Client: What surface does this minibinder cover on my target, a bacterial peptidyl-prolyl cis-trans isomerase?

Consultant: An aromatic pocket and the glycine-rich loops around it. All the structures and binding changes here are computed predictions, not observations.

Client: The target sequence is MPRLFPLAGAALIAMTAAANADFVTLPSGLKYQDEVVGTGPEPKTGQQVTVHYTGWLYEKGQKGKKFDSSRDRGQPFTFQIGAGQVIRGWDEGVATMKAGGKRTLVIPPEMGYGARGAGGVIPPNATLLFDVELFGAK

The starting binder, our first template, is QLKTYKDVVISKEQLEELKKIISEGIKNNLSDEEIIRKVAKKIKEFHPELDEDEVYEVLMEGFLQNLARNPEQAAISVIKQVFKIQ

The two are predicted to dock like this:
């Protein structure tokens, strides 16, 4: 029985499929999946939040090209939540996290960069996937 | 890490001029590269000793490190990150 071939292939496919199968779709079209639900407080609108994140193009239900990561720079990213400082998918998607949480966001183009795209690295009408870890809010 | 020009001052009035370039560029559907180029040109007008192409590259690199921000806020943020605002 060629167990080595099916197990290796199934494990890779299962990991990808499990990530997609667990998403919650909100009325806005934003999708999220909590990897870790935090035990700290939710941010309040207007607070400075601190995160680490990684962003990929999200193509045909899978991570595409990575376009940005605060972890690669070794510096957490801060922003004022609910203030329009970040794309809409972040203002909505981080607002219901709890401090200590890790969340994957699937952001439709209308909550990301729309038809315009960004920086020559995010094409028009791109769906985005972000992993976000929330450290806290002040 | 991102190069900065912290010894080069952009006044609050000059920053407002740069913000207008950014907002008008977005309204006129210019690419981010075109907007950052216009910003770099204006900064060179404020500080003729600067190399415009180097300013453009620094600002564009910093902009690409702010792609969680919307484009207008990303451009404004990188200007503040690179220059002293006074």
């Amino acid at each position: 029985m060629p167990r080595l071939f099916p197990l290796a292939g199934a494990a890779l496919i299962a990991m990808t499929a499990a990530a997609n199968a667990d998403f919650v779709t909100l009325p806005s079209g934003l999708k999220y999946q909590d990897e870790v639900v935090g035990t700290g407080p939710e941010p309040k609108t207007g607070q400075q939040v601190t995160v680490h994140y990684t962003g990929w193009l999200y193509e045909k239900g899978q991570k595409g090209k990575k376009f940005d990561s605060s972890r690669d720079r070794g510096q957490p990213f801060t922003f004022q939540i609910g203030a329009g400082q970040v794309i809409r998918g972040w203002d909505e998607g981080v607002a219901t996290m709890k401090a200590g949480g890790k969340r994957t966001l699937v952001i439709p183009p209308e909550m990301g960069y729309g038809a315009r795209g960004a920086g020559g690295v995010i094409p028009p009408n791109a769906t985005l996937l972000f992993d976000v870890e929330l450290f806290g809010a002040k | 890490q991102l190069k900065t020009y912290k010894d080069v001052v952009i006044s609050k009035e000059q920053l407002e001029e740069l913000k207008k370039i950014i907002s008008e560029g977005i309204k006129n559907n210019l690419s981010d590269e075109e907007i950052i180029r216009k910003v770099a040109k204006k900064i060179k007008e404020f500080h003729p000793e600067l190399d415009e192409d180097e300013v453009y590259e620094v600002l564009m690199e910093g902009f690409l490190q702010n792609l969680a921000r919307n484009p207008e806020q990303a451009a404004i943020s990188v200007i503040k990150q690179v220059f002293k605002i006074q």

Could p.Asn70Gly with p.Pro71Val weaken the interaction?

Consultant: Unlikely; the prediction is that they strengthen it. Binder Asn70 gives up a hydrogen bond to the target's Gly84 backbone, and Val71 rests on target Ala118, whereas proline lay against Tyr113 and Arg116. Binder Leu67 shifts from target Phe67 toward Tyr113 and Ala118. Added backbone freedom may let the loop settle, though neither mutation can be credited alone. This mutant becomes the template.

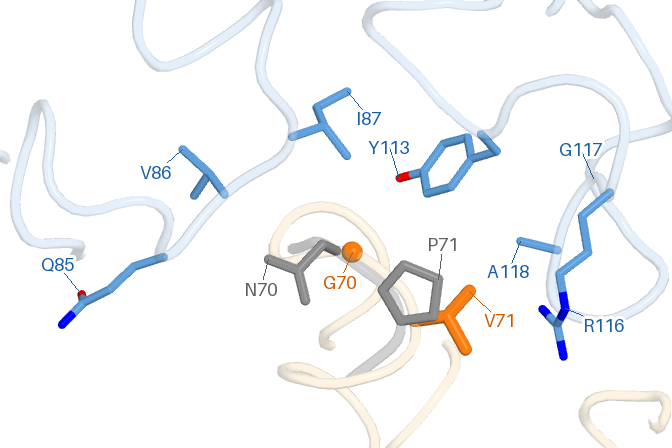
The p.Asn70Gly and p.Pro71Val sites near target Ile87, Tyr113 and Ala118, with old side chains gray, new ones orange and target residues blue. The close-ups each come from a single predicted structure, whose polar contacts are dashed; the text counts only contacts that most of the models share.

Client: If p.Asp32Trp and p.Gln65Asp were adopted, would they be worth keeping?

Consultant: No, predicted binding declines sharply, leaving no reliable pose. Binder Asp32 forms a salt bridge with target Arg116 and a hydrogen bond to the Gly119 backbone. Tryptophan lacks that charge, and the shorter Asp65 may not reproduce glutamine's packing on target Arg73.

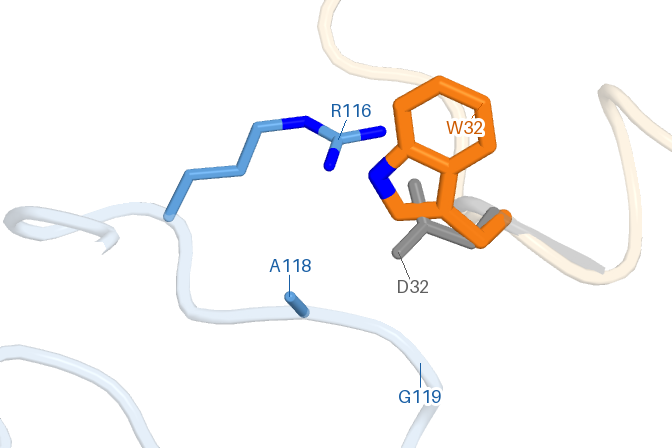
The p.Asp32Trp mutation, overlaid on the template's pose, beside target Arg116 and Gly119.

Client: Would ordering p.Asp32Phe with p.Gln65Leu give me a better binder?

Consultant: No, a much worse one is predicted, and its placement is uncertain. Phenylalanine offers target Arg116 no salt bridge, while leucine makes the side chain beside target Arg73 nonpolar. Either could be responsible.

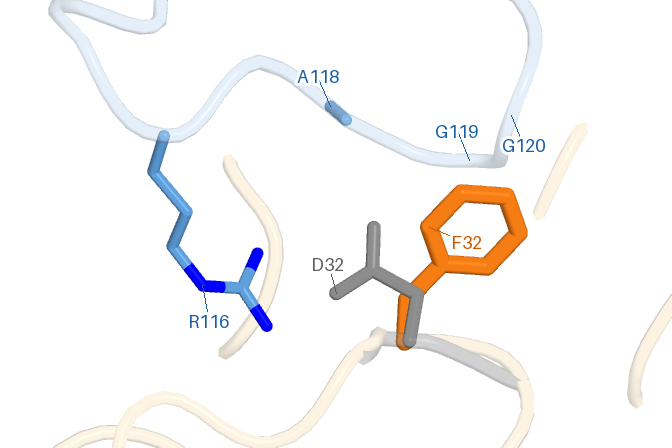
The p.Asp32Phe mutation, overlaid on the template's pose, near target Arg116 and Gly119.

Client: Is p.Leu64Phe with p.Val71Lys expected to be affinity-enhancing or affinity-reducing?

Consultant: Expected to be strongly reducing, with no dependable docking. Binder Leu64 and Val71 lie against target Gly119 and Ala118, respectively. That close approach may leave little room for a ring or a long charged chain.

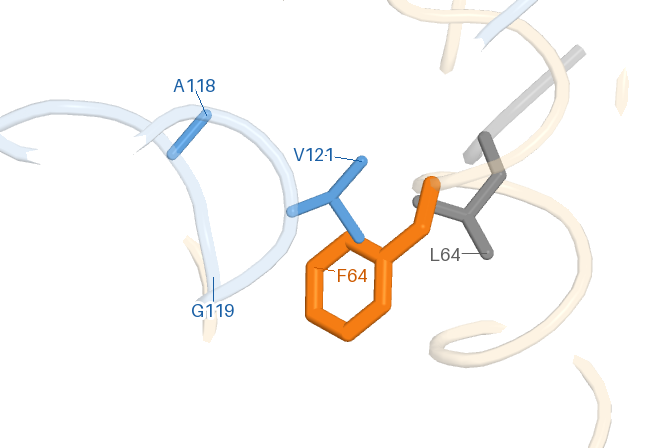
The p.Leu64Phe mutation beside target Ala118, Gly119 and Val121.

Client: After p.Ser31Tyr and p.Ala68Phe, does the binder bind more or less avidly?

Consultant: Far less avidly, the model suggests. Binder position 31 only grazes target Arg116 either way. Ala68 sits against target Phe77 and Trp90, and phenylalanine additionally reaches Tyr53 and Val86. However, the binder loses hydrogen bonds from Gln65 to target Arg73 and from Arg69 to target Thr78. Extra bulk may displace the loop.

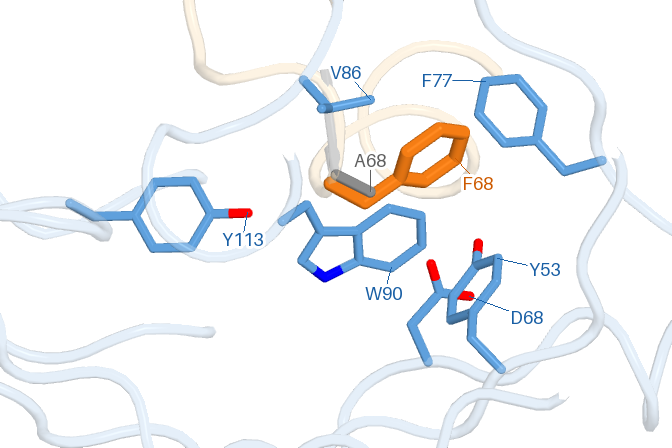
The p.Ala68Phe mutation among target Tyr53, Phe77, Val86 and Trp90.

Client: Tell me if p.Leu67Ile with p.Ala68Met compromises binding.

Consultant: Yes, predicted binding is badly compromised. Binder Ile67 keeps leucine's contacts and adds target Phe67, while Met68 adds target Tyr53. Binder Arg69 loses its bond to target Thr78, but the contacts hardly explain so large a decline.

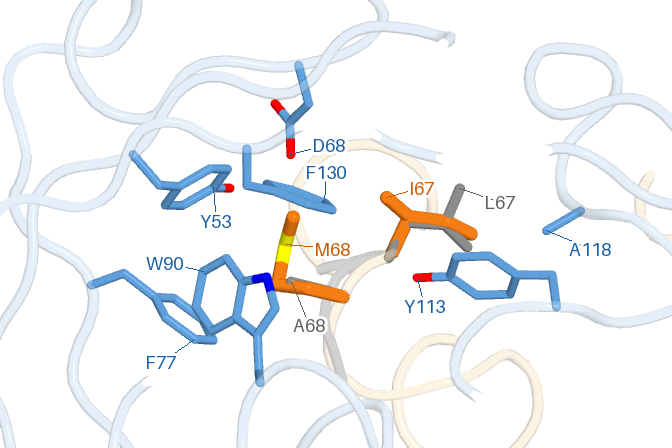
The p.Leu67Ile and p.Ala68Met mutations near target Tyr53, Phe77, Trp90 and Tyr113.

Client: Could p.Glu33Gln, p.Ala68Gln and p.Arg69Lys weaken the interaction?

Consultant: Yes, they likely weaken it in the model. Binder position 33 remains peripheral, and Gln68 gains a hydrogen bond to target Tyr53. Lys69 keeps target Phe77 and adds Gln85 but loses arginine's bond to Thr78; binder Gln65 also loses its bond to target Arg73. The new bond may not repay burying an amide among aromatics.

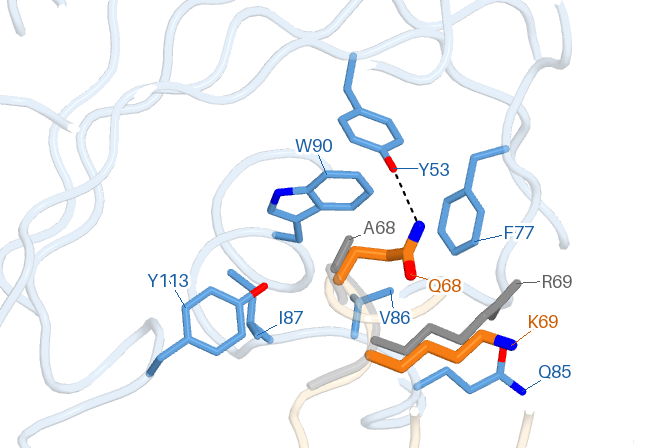
The p.Ala68Gln and p.Arg69Lys mutations near target Tyr53, Phe77, Gln85 and Trp90.

Client: Would p.Asp32Tyr, p.Ile35Leu and p.Arg69His be worth keeping?

Consultant: No, computed binding falls steeply, and no convincing arrangement emerges. Binder Ile35 only brushes target Arg116, so likelier causes are losing Asp32's salt bridge to that arginine, or Arg69's reach to target Phe77 and Thr78.

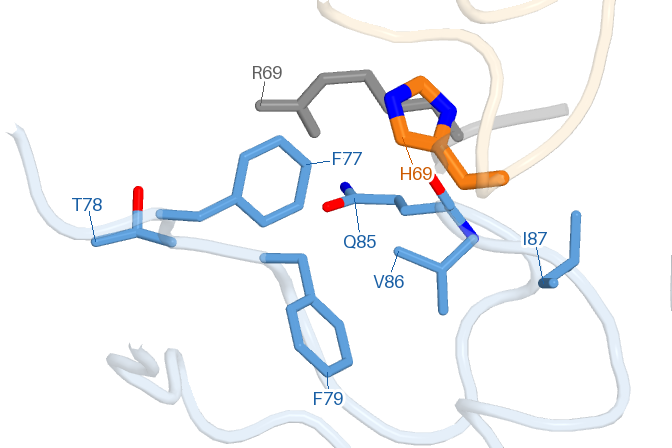
The p.Arg69His mutation, overlaid on the template's pose, near target Phe77 and Thr78.

Client: Would ordering p.Leu64Lys, p.Leu67Met and p.Val71Ala give me a better binder?

Consultant: Yes, a better binder is predicted. At binder position 64, packing moves from target Gly119 to Val121. Met67 trades leucine's packing on target Tyr113 and Ala118 for Phe67, Asp68, Val121 and Ile122, and adds a backbone hydrogen bond to that aspartate. Ala71 makes little contact, while the backbone of binder Gly70 now bonds to target Tyr113. Flexible methionine plausibly fits this recess better, but all three mutations enter the template together.

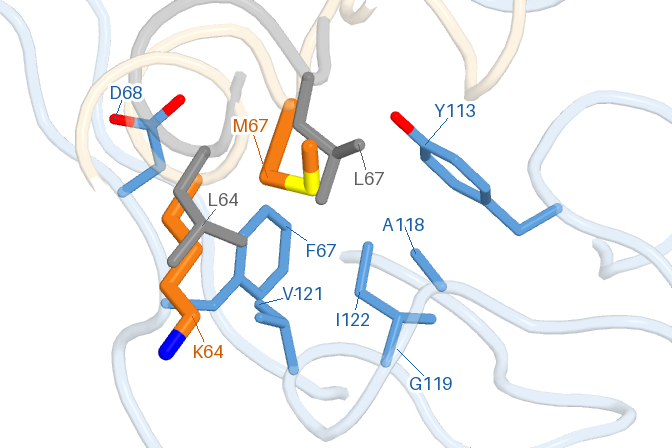
The p.Leu64Lys and p.Leu67Met mutations near target Phe67, Asp68, Val121 and Ile122.

Client: Are p.Asp32Glu, p.Ala68Asn and p.Arg69Lys together affinity-enhancing or affinity-reducing?

Consultant: Expected to be greatly reducing, with the pose unresolved. Two mutations preserve charge, but glutamate may be too long to bridge target Arg116 and Gly119. Asparagine also brings polarity where binder Ala68 now touches target Tyr53, Phe77 and Trp90.

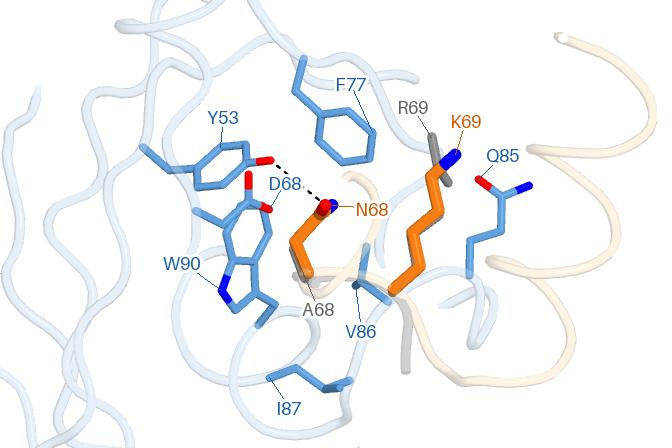
The p.Ala68Asn and p.Arg69Lys mutations near target Tyr53, Phe77 and Trp90.

Client: After p.Asp32Gln and p.Arg69Leu, is binding more or less avid?

Consultant: Much less avid, by prediction, and the model cannot place the binder securely. Glutamine can form hydrogen bonds but no salt bridge with target Arg116, and branched leucine may not match arginine's packing on target Phe77.

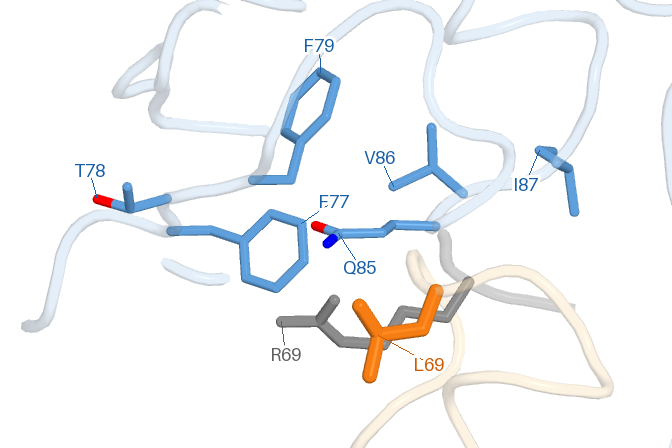
The p.Arg69Leu mutation near target Phe77, Thr78 and Gln85.

Client: Tell me if p.Glu33Leu with p.Ala68Glu compromises binding.

Consultant: Yes, severely in the prediction, which yields no trustworthy complex. Binder Glu33 rests on target Gly119 in this template, but my main suspicion is the cost of burying Glu68's charge in the target's aromatic pocket.

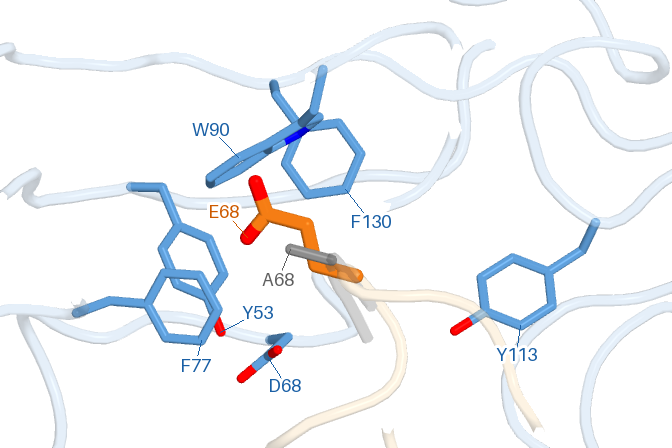
The p.Ala68Glu mutation, overlaid on the template's pose, among target Tyr53, Phe77 and Trp90.

Client: Could p.Lys64Ser with p.Gln65Glu weaken the interaction?

Consultant: Yes, a large weakening is predicted, without a settled pose. Serine probably cannot reach target Val121 as lysine does. Glutamate might seem suited to target Arg73, but binder Gln65 engages it through packing and a backbone hydrogen bond, neither of which needs a charge.

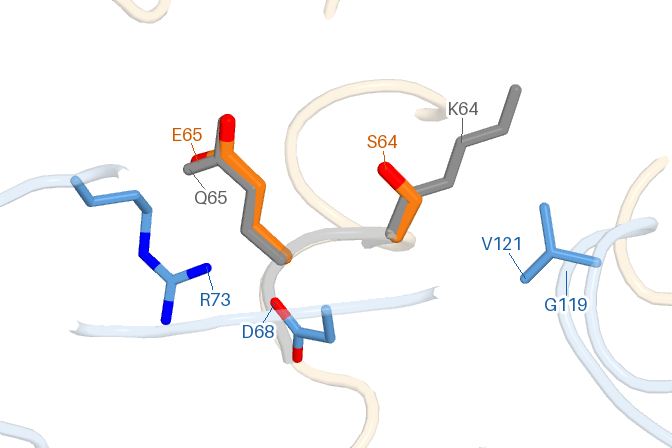
The p.Lys64Ser and p.Gln65Glu mutations near target Arg73 and Val121.

Client: If p.Gln65His, p.Ala68Met and p.Ala71Gly were adopted, would they be worth keeping?

Consultant: No, modelled binding drops heavily and the docking is unreliable. Histidine alters the side chain against target Arg73, and methionine may crowd the pocket. Binder Ala71 scarcely meets the target, but glycine could loosen its helix.

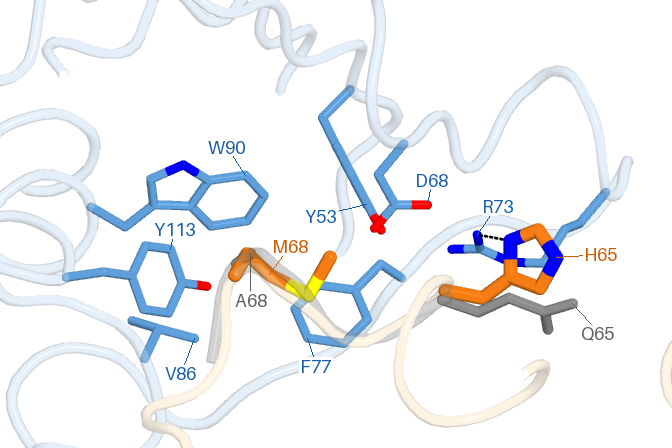
The p.Gln65His and p.Ala68Met mutations near target Arg73, Phe77 and Trp90.

Client: Would ordering p.Leu30Glu, p.Met67Asn and p.Arg69Val give me a better binder?

Consultant: No, a far worse one is expected, with no clear binding mode. Binder Leu30 bonds to target Arg116 through its backbone, which glutamate could also do. More likely, shortening binder positions 67 and 69 sacrifices packing on target Phe67, Val121, Ile122 and Phe77.

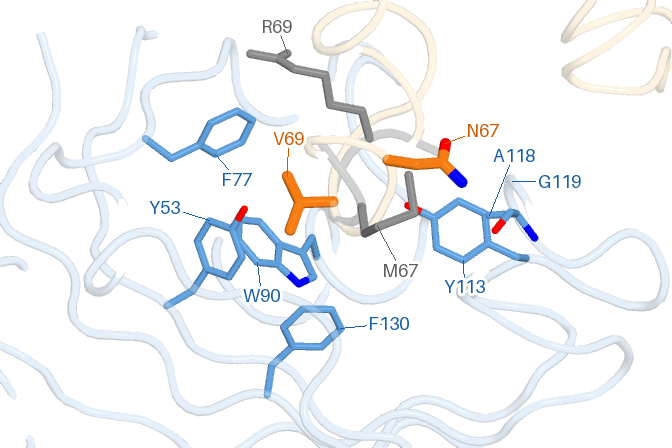
The p.Met67Asn and p.Arg69Val mutations near target Phe77, Tyr113 and Ala118.

Client: Is p.Lys64Ala with p.Ala71Lys affinity-enhancing or affinity-reducing?

Consultant: Expected to be sharply reducing, and the orientation is in doubt. Alanine lacks the long chain that lies on target Val121, while Lys71 could put positive charge near target Arg116.

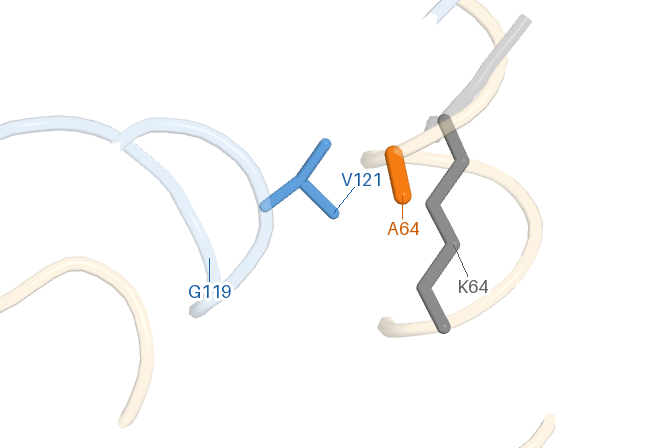
The p.Lys64Ala mutation beside target Gly119 and Val121.

Client: After p.Gln65Met and p.Arg69Met, does it bind more or less avidly?

Consultant: Far less avidly, it seems from the model, which finds no credible fit. Methionine could in principle replace the packing on target Arg73 and Phe77, so the old contacts leave this largely unexplained. The polar ends may matter.

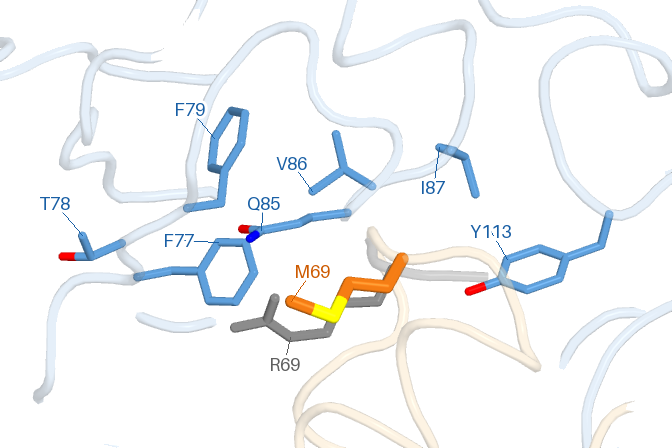
The p.Arg69Met mutation near target Phe77, Thr78 and Gln85.

Client: Tell me if p.Leu30Gln with p.Gln73Asn compromises binding.

Consultant: It doesn't; predicted binding strengthens. Binder Gln30 retains the backbone bond to target Arg116. Asn73 keeps the packing on target Gln85 and adds a hydrogen bond to the Gly84 backbone, suggesting that the shorter amide is better positioned. The pair, whose effects cannot be separated, joins the template.

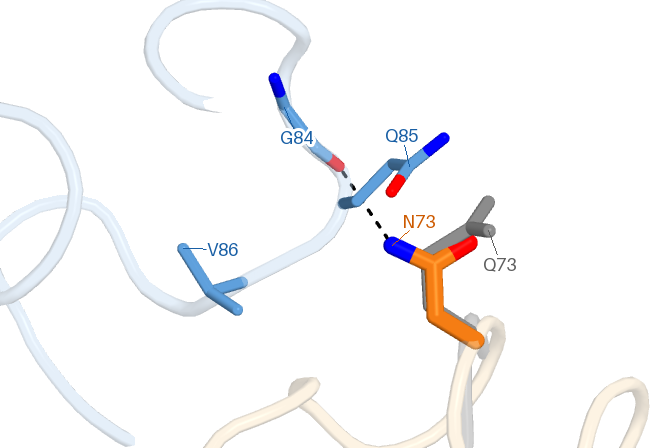
The p.Gln73Asn mutation beside target Gly84, Gln85 and Val86.

Client: Could p.Ala68Ile with p.Arg69Gly weaken the interaction?

Consultant: Yes, the predicted loss is large. Binder Ile68 adds target Tyr53, Val86 and Phe130, but both mutated positions lose target Phe77. Binder Lys64 also leaves target Val121, and Gln65 loses its bond to target Arg73. Deeper pocket contact may come at the rim's expense.

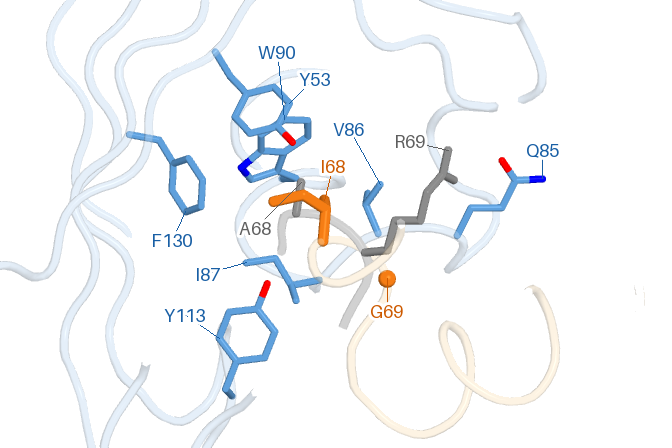
The p.Ala68Ile and p.Arg69Gly mutations near target Tyr53, Val86, Trp90 and Phe130.

Client: Which design comes out best?

Consultant: The template carrying p.Leu30Gln, p.Leu64Lys, p.Leu67Met, p.Asn70Gly, p.Pro71Ala and p.Gln73Asn. It has a confidently modelled interface and is predicted to bind far better than the start.

Its sequence is QLKTYKDVVISKEQLEELKKIISEGIKNNQSDEEIIRKVAKKIKEFHPELDEDEVYEVLMEGFKQNMARGAENAAISVIKQVFKIQ

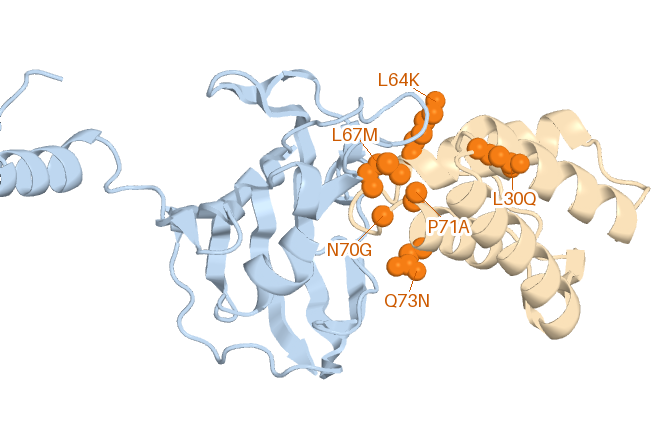
The final complex, with the target pale blue, the binder pale orange and side chains differing from the start as orange spheres.

Client: So what does this target want from a binder?

Consultant: The predictions favor a small Ala68 against target Phe77 and Trp90, with its backbone bonded to Ile87. Beside it, they favor a flexible, hydrophobic Met67 on target Phe67 and Val121, a long Arg69 on target Phe77, and Gly70 bonding through its backbone to target Tyr113. Around the rim, they favor binder Asp32 pairing with target Arg116 and Gly119, Lys64 on target Val121, Gln65 on target Arg73, and the short amide Asn73 at target Gly84.

They disfavor enlarging binder position 68, replacing Asp32, Gln65 or Arg69, shortening Lys64, and putting lysine at 71. Every mutant combines mutations, so these individual preferences remain inferences.